Target, an iron transporter from Eggerthellaceae (possibly a single domain of it): MEVTLQGGTGKATVESPAKILADNGAMTAVIVWSSPNYDKMVVGGVEYLPVPRAGNSTFEIPVSALDVDIPIQAETTAMSEPHMIDYTLHFDSSTLK

Starting nanobody, numbered sequentially along its chain: QVQLQESGGGLVQAGDSLRLSCTTSGSSFRLSYFGWFRQAPGEEREFGASIDVFGDTSYADSVKGRFTISRDNAKNTVYLQMNSLKAEDTAVYYCAAYRRRRGGLRGSEEYWGQGTQVTVSS

Predicted structure:
Amino acid sequence: MEVTLQGGTGKATVESPAKILADNGAMTAVIVWSSPNYDKMVVGGVEYLPVPRAGNSTFEIPVSALDVDIPIQAETTAMSEPHMIDYTLHFDSSTLK
Amino acid sequence: QVQLQESGGGLVQAGDSLRLSCTTSGSSFRLSYFGWFRQAPGEEREFGASIDVFGDTSYADSVKGRFTISRDNAKNTVYLQMNSLKAEDTAVYYCAAYRRRRGGLRGSEEYWGQGTQVTVSS
């Protein structure tokens, strides 16, 4: 499913399409950041840790809505101190089979 | 809760192969990501290999081409096939599982085994 990230300085991206896992009538997206320096995501007030993967930071998060901007936060360790940054994710339903 | 039990470690010679196993107890094996990590004496624990719920794999550059991670959902077991072992592969190897958790402020859970020693003599 095509996914778009917005926010921060605009330099960060996520891989698109995102893999989708069905989980008891709910959807989970696999979010792969453009950098290995993200160590936490917050979605709907819930904190997520990265899954094990070489390279870029990867998370499993719920898909709560399609075709709208979903507010999220993510923490980067690329700077001298960890920073939580506000982003949005957008999942495009037209690419869902 | 999830419990992980590693096995298959031992002392081998360079060039040999070993297969590590990680058996899980508890529900949701199919919904878990699994990883193998290793820690050499005096070093920090480092990523070796992972397998996601789709069966897609990822490897550290140091083991790519020599190690293969796999999963057997029927046996609730994750394997690490280690070929062409080198002295620098000597470490304690840990199995880890990651899965989504519903409810509460934490949406992810991680579990670790106790580790199995692999020693490669030259």

All structures and binding effects described here are predicted by computation, and none has been measured.

## Mutant 1: Arg106Tyr

Arg106, in the binder's CDR3, only grazes target Val46, Glu47 and Leu49. With tyrosine here, the mutant ranks lower than the starting design, which remains the baseline. No reliable pose emerges. Losing a positive charge near target Glu47 may matter, but such light contacts offer little explanation.

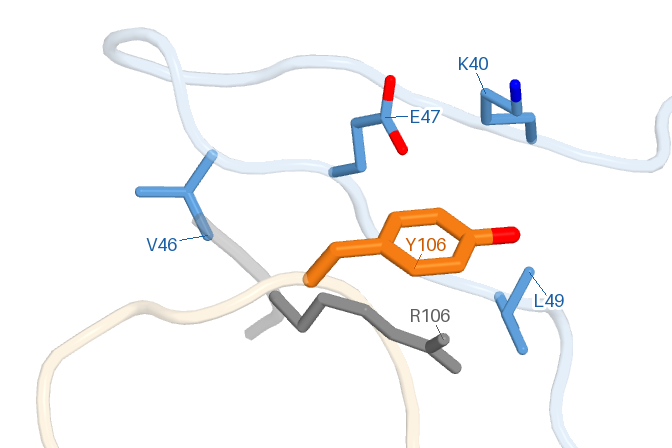
Arg106Tyr beside target Lys40, Val46, Glu47 and Leu49, with the old side chain gray, the new one orange and target residues blue. Here and below, any dashes link polar atoms that lie close in one sampled model; only those that persist from model to model count as bonds in the text.

## Mutant 2: Gly104Asn and Gly107Ser

In CDR3, Gly104 brushes target Val46, while Gly107 forms a backbone-to-backbone hydrogen bond with target Glu47. The pair ranks lower and is dropped. Its placement on the target is uncertain. Glycine allows backbone shapes that other residues resist, so either edit could distort the loop.

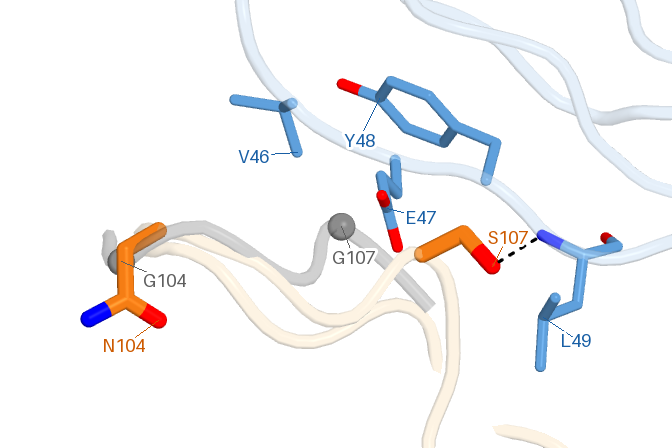
Gly104Asn and Gly107Ser with target Val46, Glu47, Tyr48 and Leu49.

## Mutant 3: Leu31Ile

Leu31, in CDR1, makes only glancing contact with target Asp23. Isoleucine ranks far higher, and this mutant becomes the baseline.

Ile31 has no lasting target contact itself. Elsewhere, binder Tyr98 now packs against target Leu49, and binder Arg100 forms a salt bridge with target Glu60. In CDR2, Asp52 and Asp56 lose their salt bridges to target Lys19, and Phe54 leaves target Leu21. The benefit seems indirect: a side chain branching closer to the backbone may reshape CDR1 and shift how the nanobody sits.

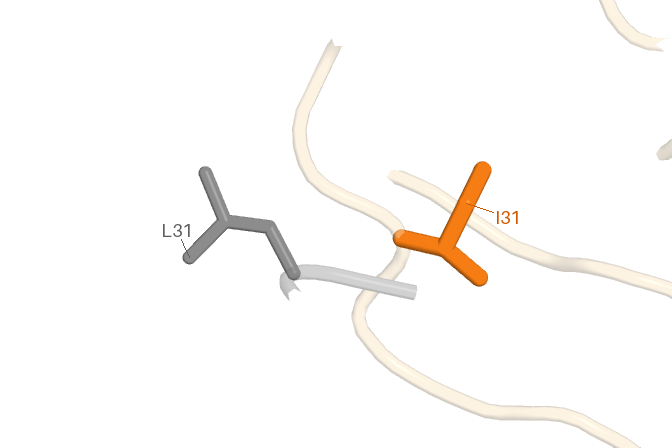
Leu31Ile, with the old binder laid onto the new pose and no target residue close enough to draw.

## Mutant 4: Ser50Thr

Ser50, in CDR2, rests against target Pro52 and hydrogen-bonds to its backbone. Threonine ranks far lower, so serine stays. The mutant has no dependable pose. Since threonine retains a hydroxyl, the likely problem is too little room for its extra methyl group.

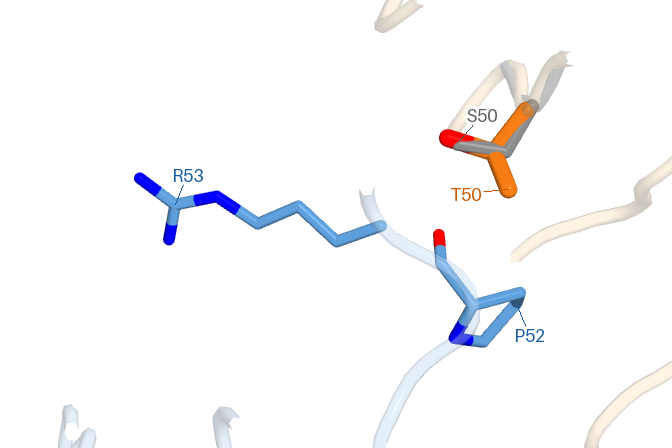
Ser50Thr laid onto the earlier design's pose, with target Pro52 and Arg53.

## Mutant 5: Tyr33Leu and Ser50Trp

Tyr33, in CDR1, packs against target Val51, Pro52 and Glu60 and hydrogen-bonds to Glu60. Binder Ser50 meets the same proline. Replacing both ranks far lower, leaving the baseline unchanged. Again the pose is unresolved. Leucine lacks tyrosine's ring and hydroxyl, and tryptophan probably crowds a site that disfavors even threonine, though their effects cannot be separated.

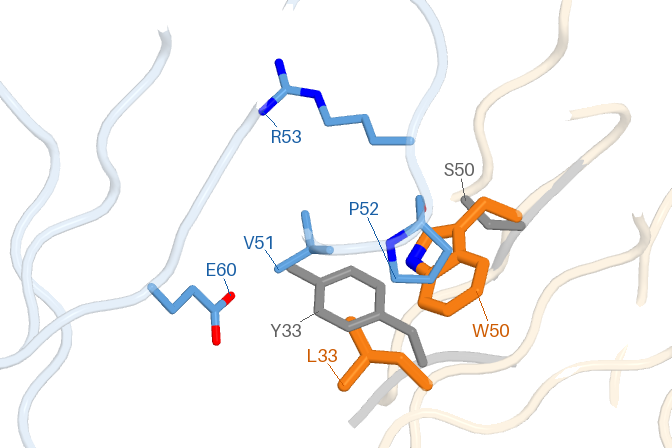
Tyr33Leu and Ser50Trp laid onto the earlier design's pose, with target Val51, Pro52, Arg53 and Glu60.

## Mutant 6: Gly107Asn and Ser108Ala

These CDR3 neighbors hydrogen-bond to the target backbone, Gly107 at Glu47 and Ser108 at Leu49. The mutant ranks far below the baseline and is set aside.

Neither new residue keeps a steady contact, and binder Tyr33 and Phe37 both leave target Pro52. New CDR2 contacts with target Lys19 evidently do not compensate. Restricting the backbone at 107, removing the hydroxyl at 108, or both may detach CDR3 from this stretch of the target.

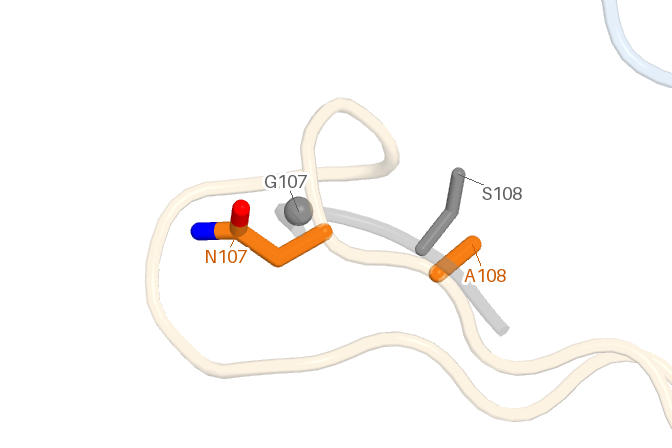
Gly107Asn and Ser108Ala, with the old binder laid onto the new pose and no target residue close enough to draw.

## Mutant 7: Tyr33Trp

This edit enlarges the binder ring that contacts target Val51, Pro52 and Glu60. It ranks far lower, and tyrosine is retained.

Trp33 lies against target Val51 and Arg53, giving up Pro52 and the Glu60 hydrogen bond. Binder Phe47 also loses target Pro52, while CDR2 regains contacts with target Lys19. The larger ring probably disturbs the close fit around the proline.

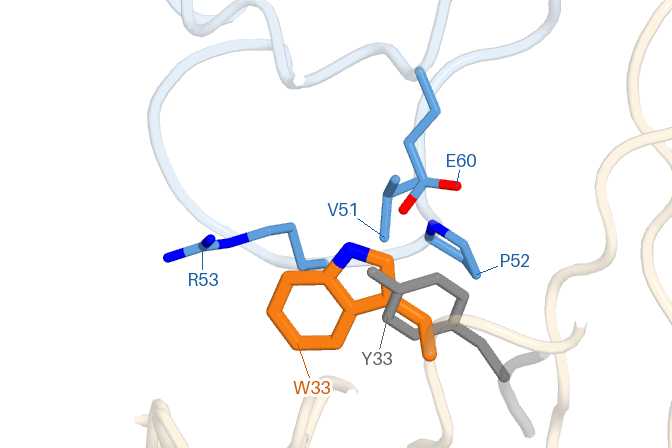
Tyr33Trp with target Val51, Pro52, Arg53 and Glu60.

## Mutant 8: Leu105Ala

Leu105, in CDR3, hydrogen-bonds through its backbone to the backbone of target Glu47. Alanine ranks about the same and is not adopted. The bond survives, suggesting that the leucine side chain contributes little.

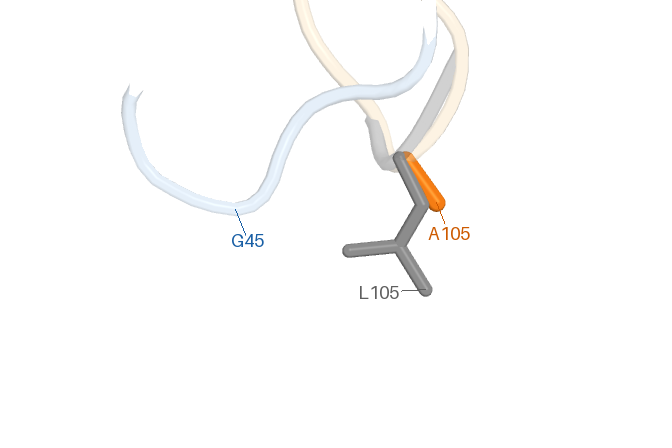
Leu105Ala near target Gly45.

## Mutant 9: Phe34Tyr and Glu110Tyr

Phe34, in CDR1, has no steady target contact, and Glu110, in CDR3, lies against target Leu49. Together the edits rank higher, and both enter the baseline.

Tyr34 still makes no lasting contact. Tyr110 packs against target Leu49 and Pro52 and hydrogen-bonds to the backbone of Pro50. Binder Arg30 gains a salt bridge to target Asp23, and binder Ser32 replaces Tyr33 in bonding to target Glu60. An aromatic ring plausibly suits the nonpolar leucine and proline better than a carboxylate does, although Tyr34 may share the credit.

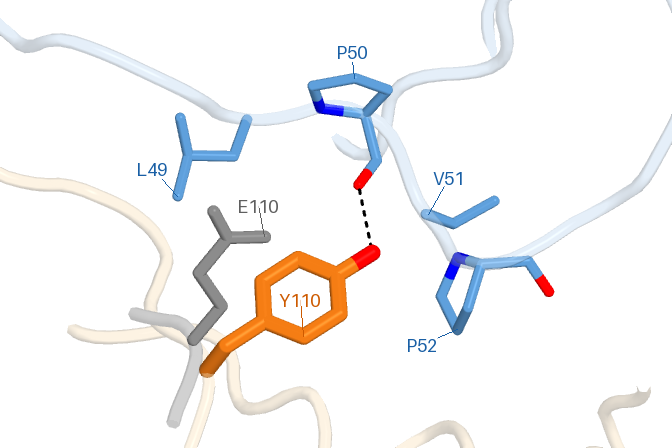
Glu110Tyr with target Leu49, Pro50, Val51 and Pro52.

## Mutant 10: Ser32Thr

Ser32, in CDR1, now hydrogen-bonds to target Glu60. Threonine leaves the ranking essentially unchanged, so the baseline keeps serine. Thr32 only skims the glutamate, implying that this particular bond is dispensable.

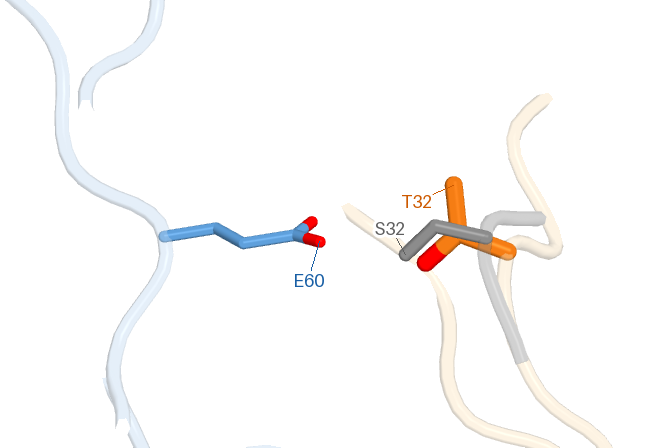
Ser32Thr with target Glu60.

## Mutant 11: Leu105Pro

Binder Leu105 still makes its backbone hydrogen bond with target Glu47. Proline ranks higher and is carried forward.

The bond persists, presumably through the carbonyl, since proline has no backbone NH. Binder Tyr33 takes back the target Glu60 bond from Ser32, and binder Arg100 trades packing against target Glu60 for Thr28. Because alanine made no difference here, the gain may come from proline's ring holding CDR3 in a suitable shape.

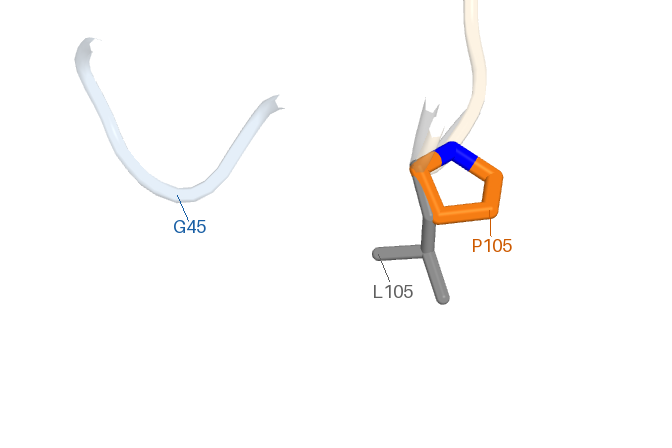
Leu105Pro near target Gly45.

## Mutant 12: Tyr98Leu and Arg102Leu

In CDR3, Tyr98 packs against target Val51 and Pro52, and Arg102 hydrogen-bonds to the backbone of target Asp23. The double mutant ranks lower and is discarded.

Leu98 preserves the packing, but Leu102 has no stable contact, and binder Arg100 leaves target Thr28. Losing a positive, hydrogen-bonding side chain near an aspartate is a plausible cause, but the smaller residue at 98 could also contribute.

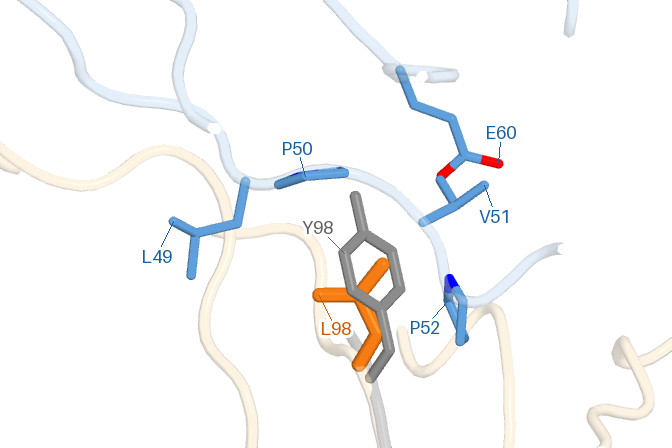
Tyr98Leu with target Leu49, Pro50, Val51, Pro52 and Glu60.

## Mutant 13: Tyr110Ala

Binder Tyr110 covers target Leu49 and Pro52 and bonds to the Pro50 backbone. Alanine ranks far lower, so tyrosine remains.

Ala110 hardly reaches target Leu49. Binder Tyr98 picks up contacts with that leucine, apparently without making up the loss. This single edit shows that the prediction depends heavily on Tyr110, supporting its role in mutant 9.

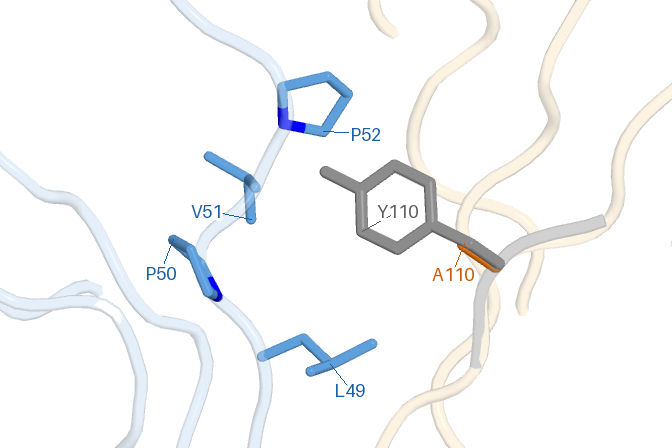
Tyr110Ala with target Leu49, Pro50, Val51 and Pro52.

## Mutant 14: Ser58Asn

Ser58, in CDR2, lies against target Arg53 and hydrogen-bonds to the Ala54 backbone. Asparagine ranks level with the baseline and is not kept. Both contacts remain, suggesting room for a somewhat larger polar group.

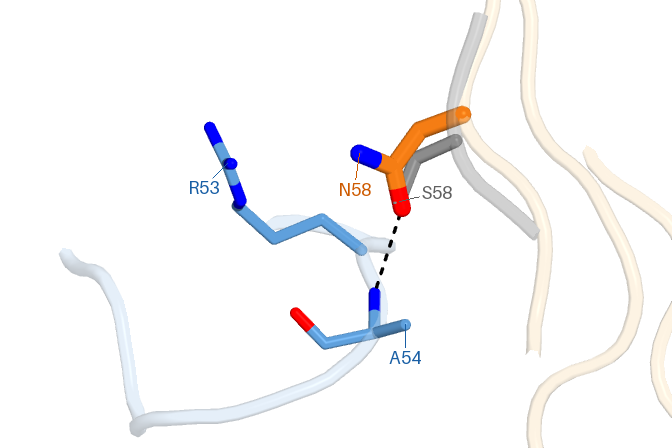
Ser58Asn with target Arg53 and Ala54.

## Mutant 15: Ser58Asp

This edit puts a negative charge on the same binder residue, which touches target Arg53 and Ala54. The ranking hardly moves, and serine stays. Asp58 keeps the Ala54 bond but loses the Arg53 packing and forms no salt bridge. A nearby opposite charge apparently does not guarantee a useful pairing.

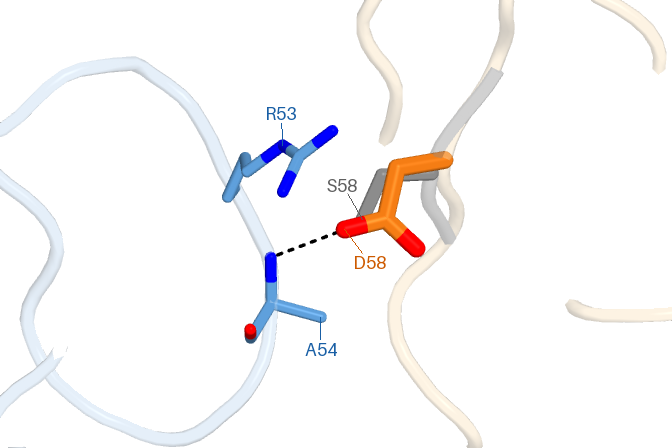
Ser58Asp with target Arg53 and Ala54.

## Mutant 16: Gly104Val

Gly104, in CDR3, lightly touches target Val46. Valine ranks about equally, and the baseline stands. The contact stays marginal. This tolerance hints that Gly107Ser was the costlier edit in mutant 2, though asparagine at 104 is never tested alone.

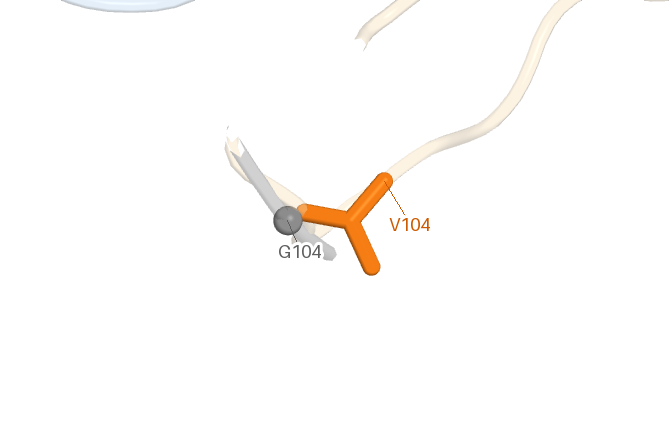
Gly104Val, with no target residue close enough to draw.

## What the target wants

The best design is mutant 11, carrying Leu31Ile, Phe34Tyr, Leu105Pro and Glu110Tyr. It ranks far higher than the start and has a confidently predicted interface.

Final sequence: QVQLQESGGGLVQAGDSLRLSCTTSGSSFRISYYGWFRQAPGEEREFGASIDVFGDTSYADSVKGRFTISRDNAKNTVYLQMNSLKAEDTAVYYCAAYRRRRGGPRGSEYYWGQGTQVTVSS

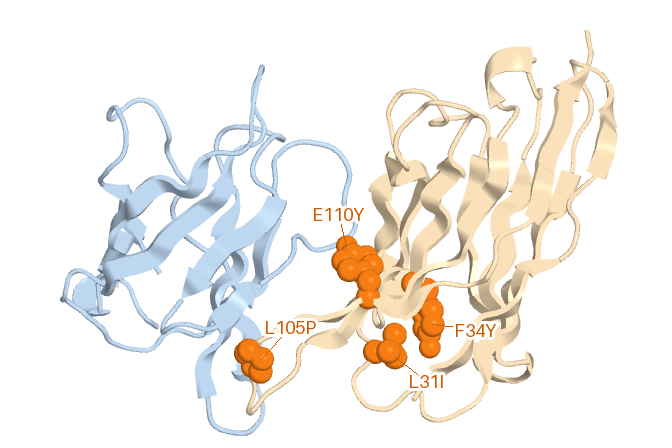
The final complex, with the target pale blue, the binder pale orange and side chains that differ from the start as orange spheres.

The predictions favor a binder that encloses the target loop around Pro52 with aromatic rings: Tyr33, Tyr98, Tyr110 and framework Phe37 and Phe47. Tyrosine particularly suits 33 and 110, where it can both pack and hydrogen-bond, while position 50 appears to need the compact hydroxyl of serine.

Alongside, the models favor CDR3 bonding to the backbone of target Glu47 and Leu49 through Pro105, Gly107 and Ser108. Binder Arg100 supplies positive charge for target Asp23 and Glu60, with Arg102 bonding to the Asp23 backbone. Isoleucine is preferred at binder position 31, probably for loop shape, while 32, 58 and 104 accept the substitutions tried singly.

The changes to avoid, by these predictions, are extra bulk at binder positions 33 or 50, truncating Tyr110, tyrosine at 106, and the paired edits that remove Gly107 or Arg102. Contacts with target Lys19 appear expendable and not worth a poorer fit around Pro52.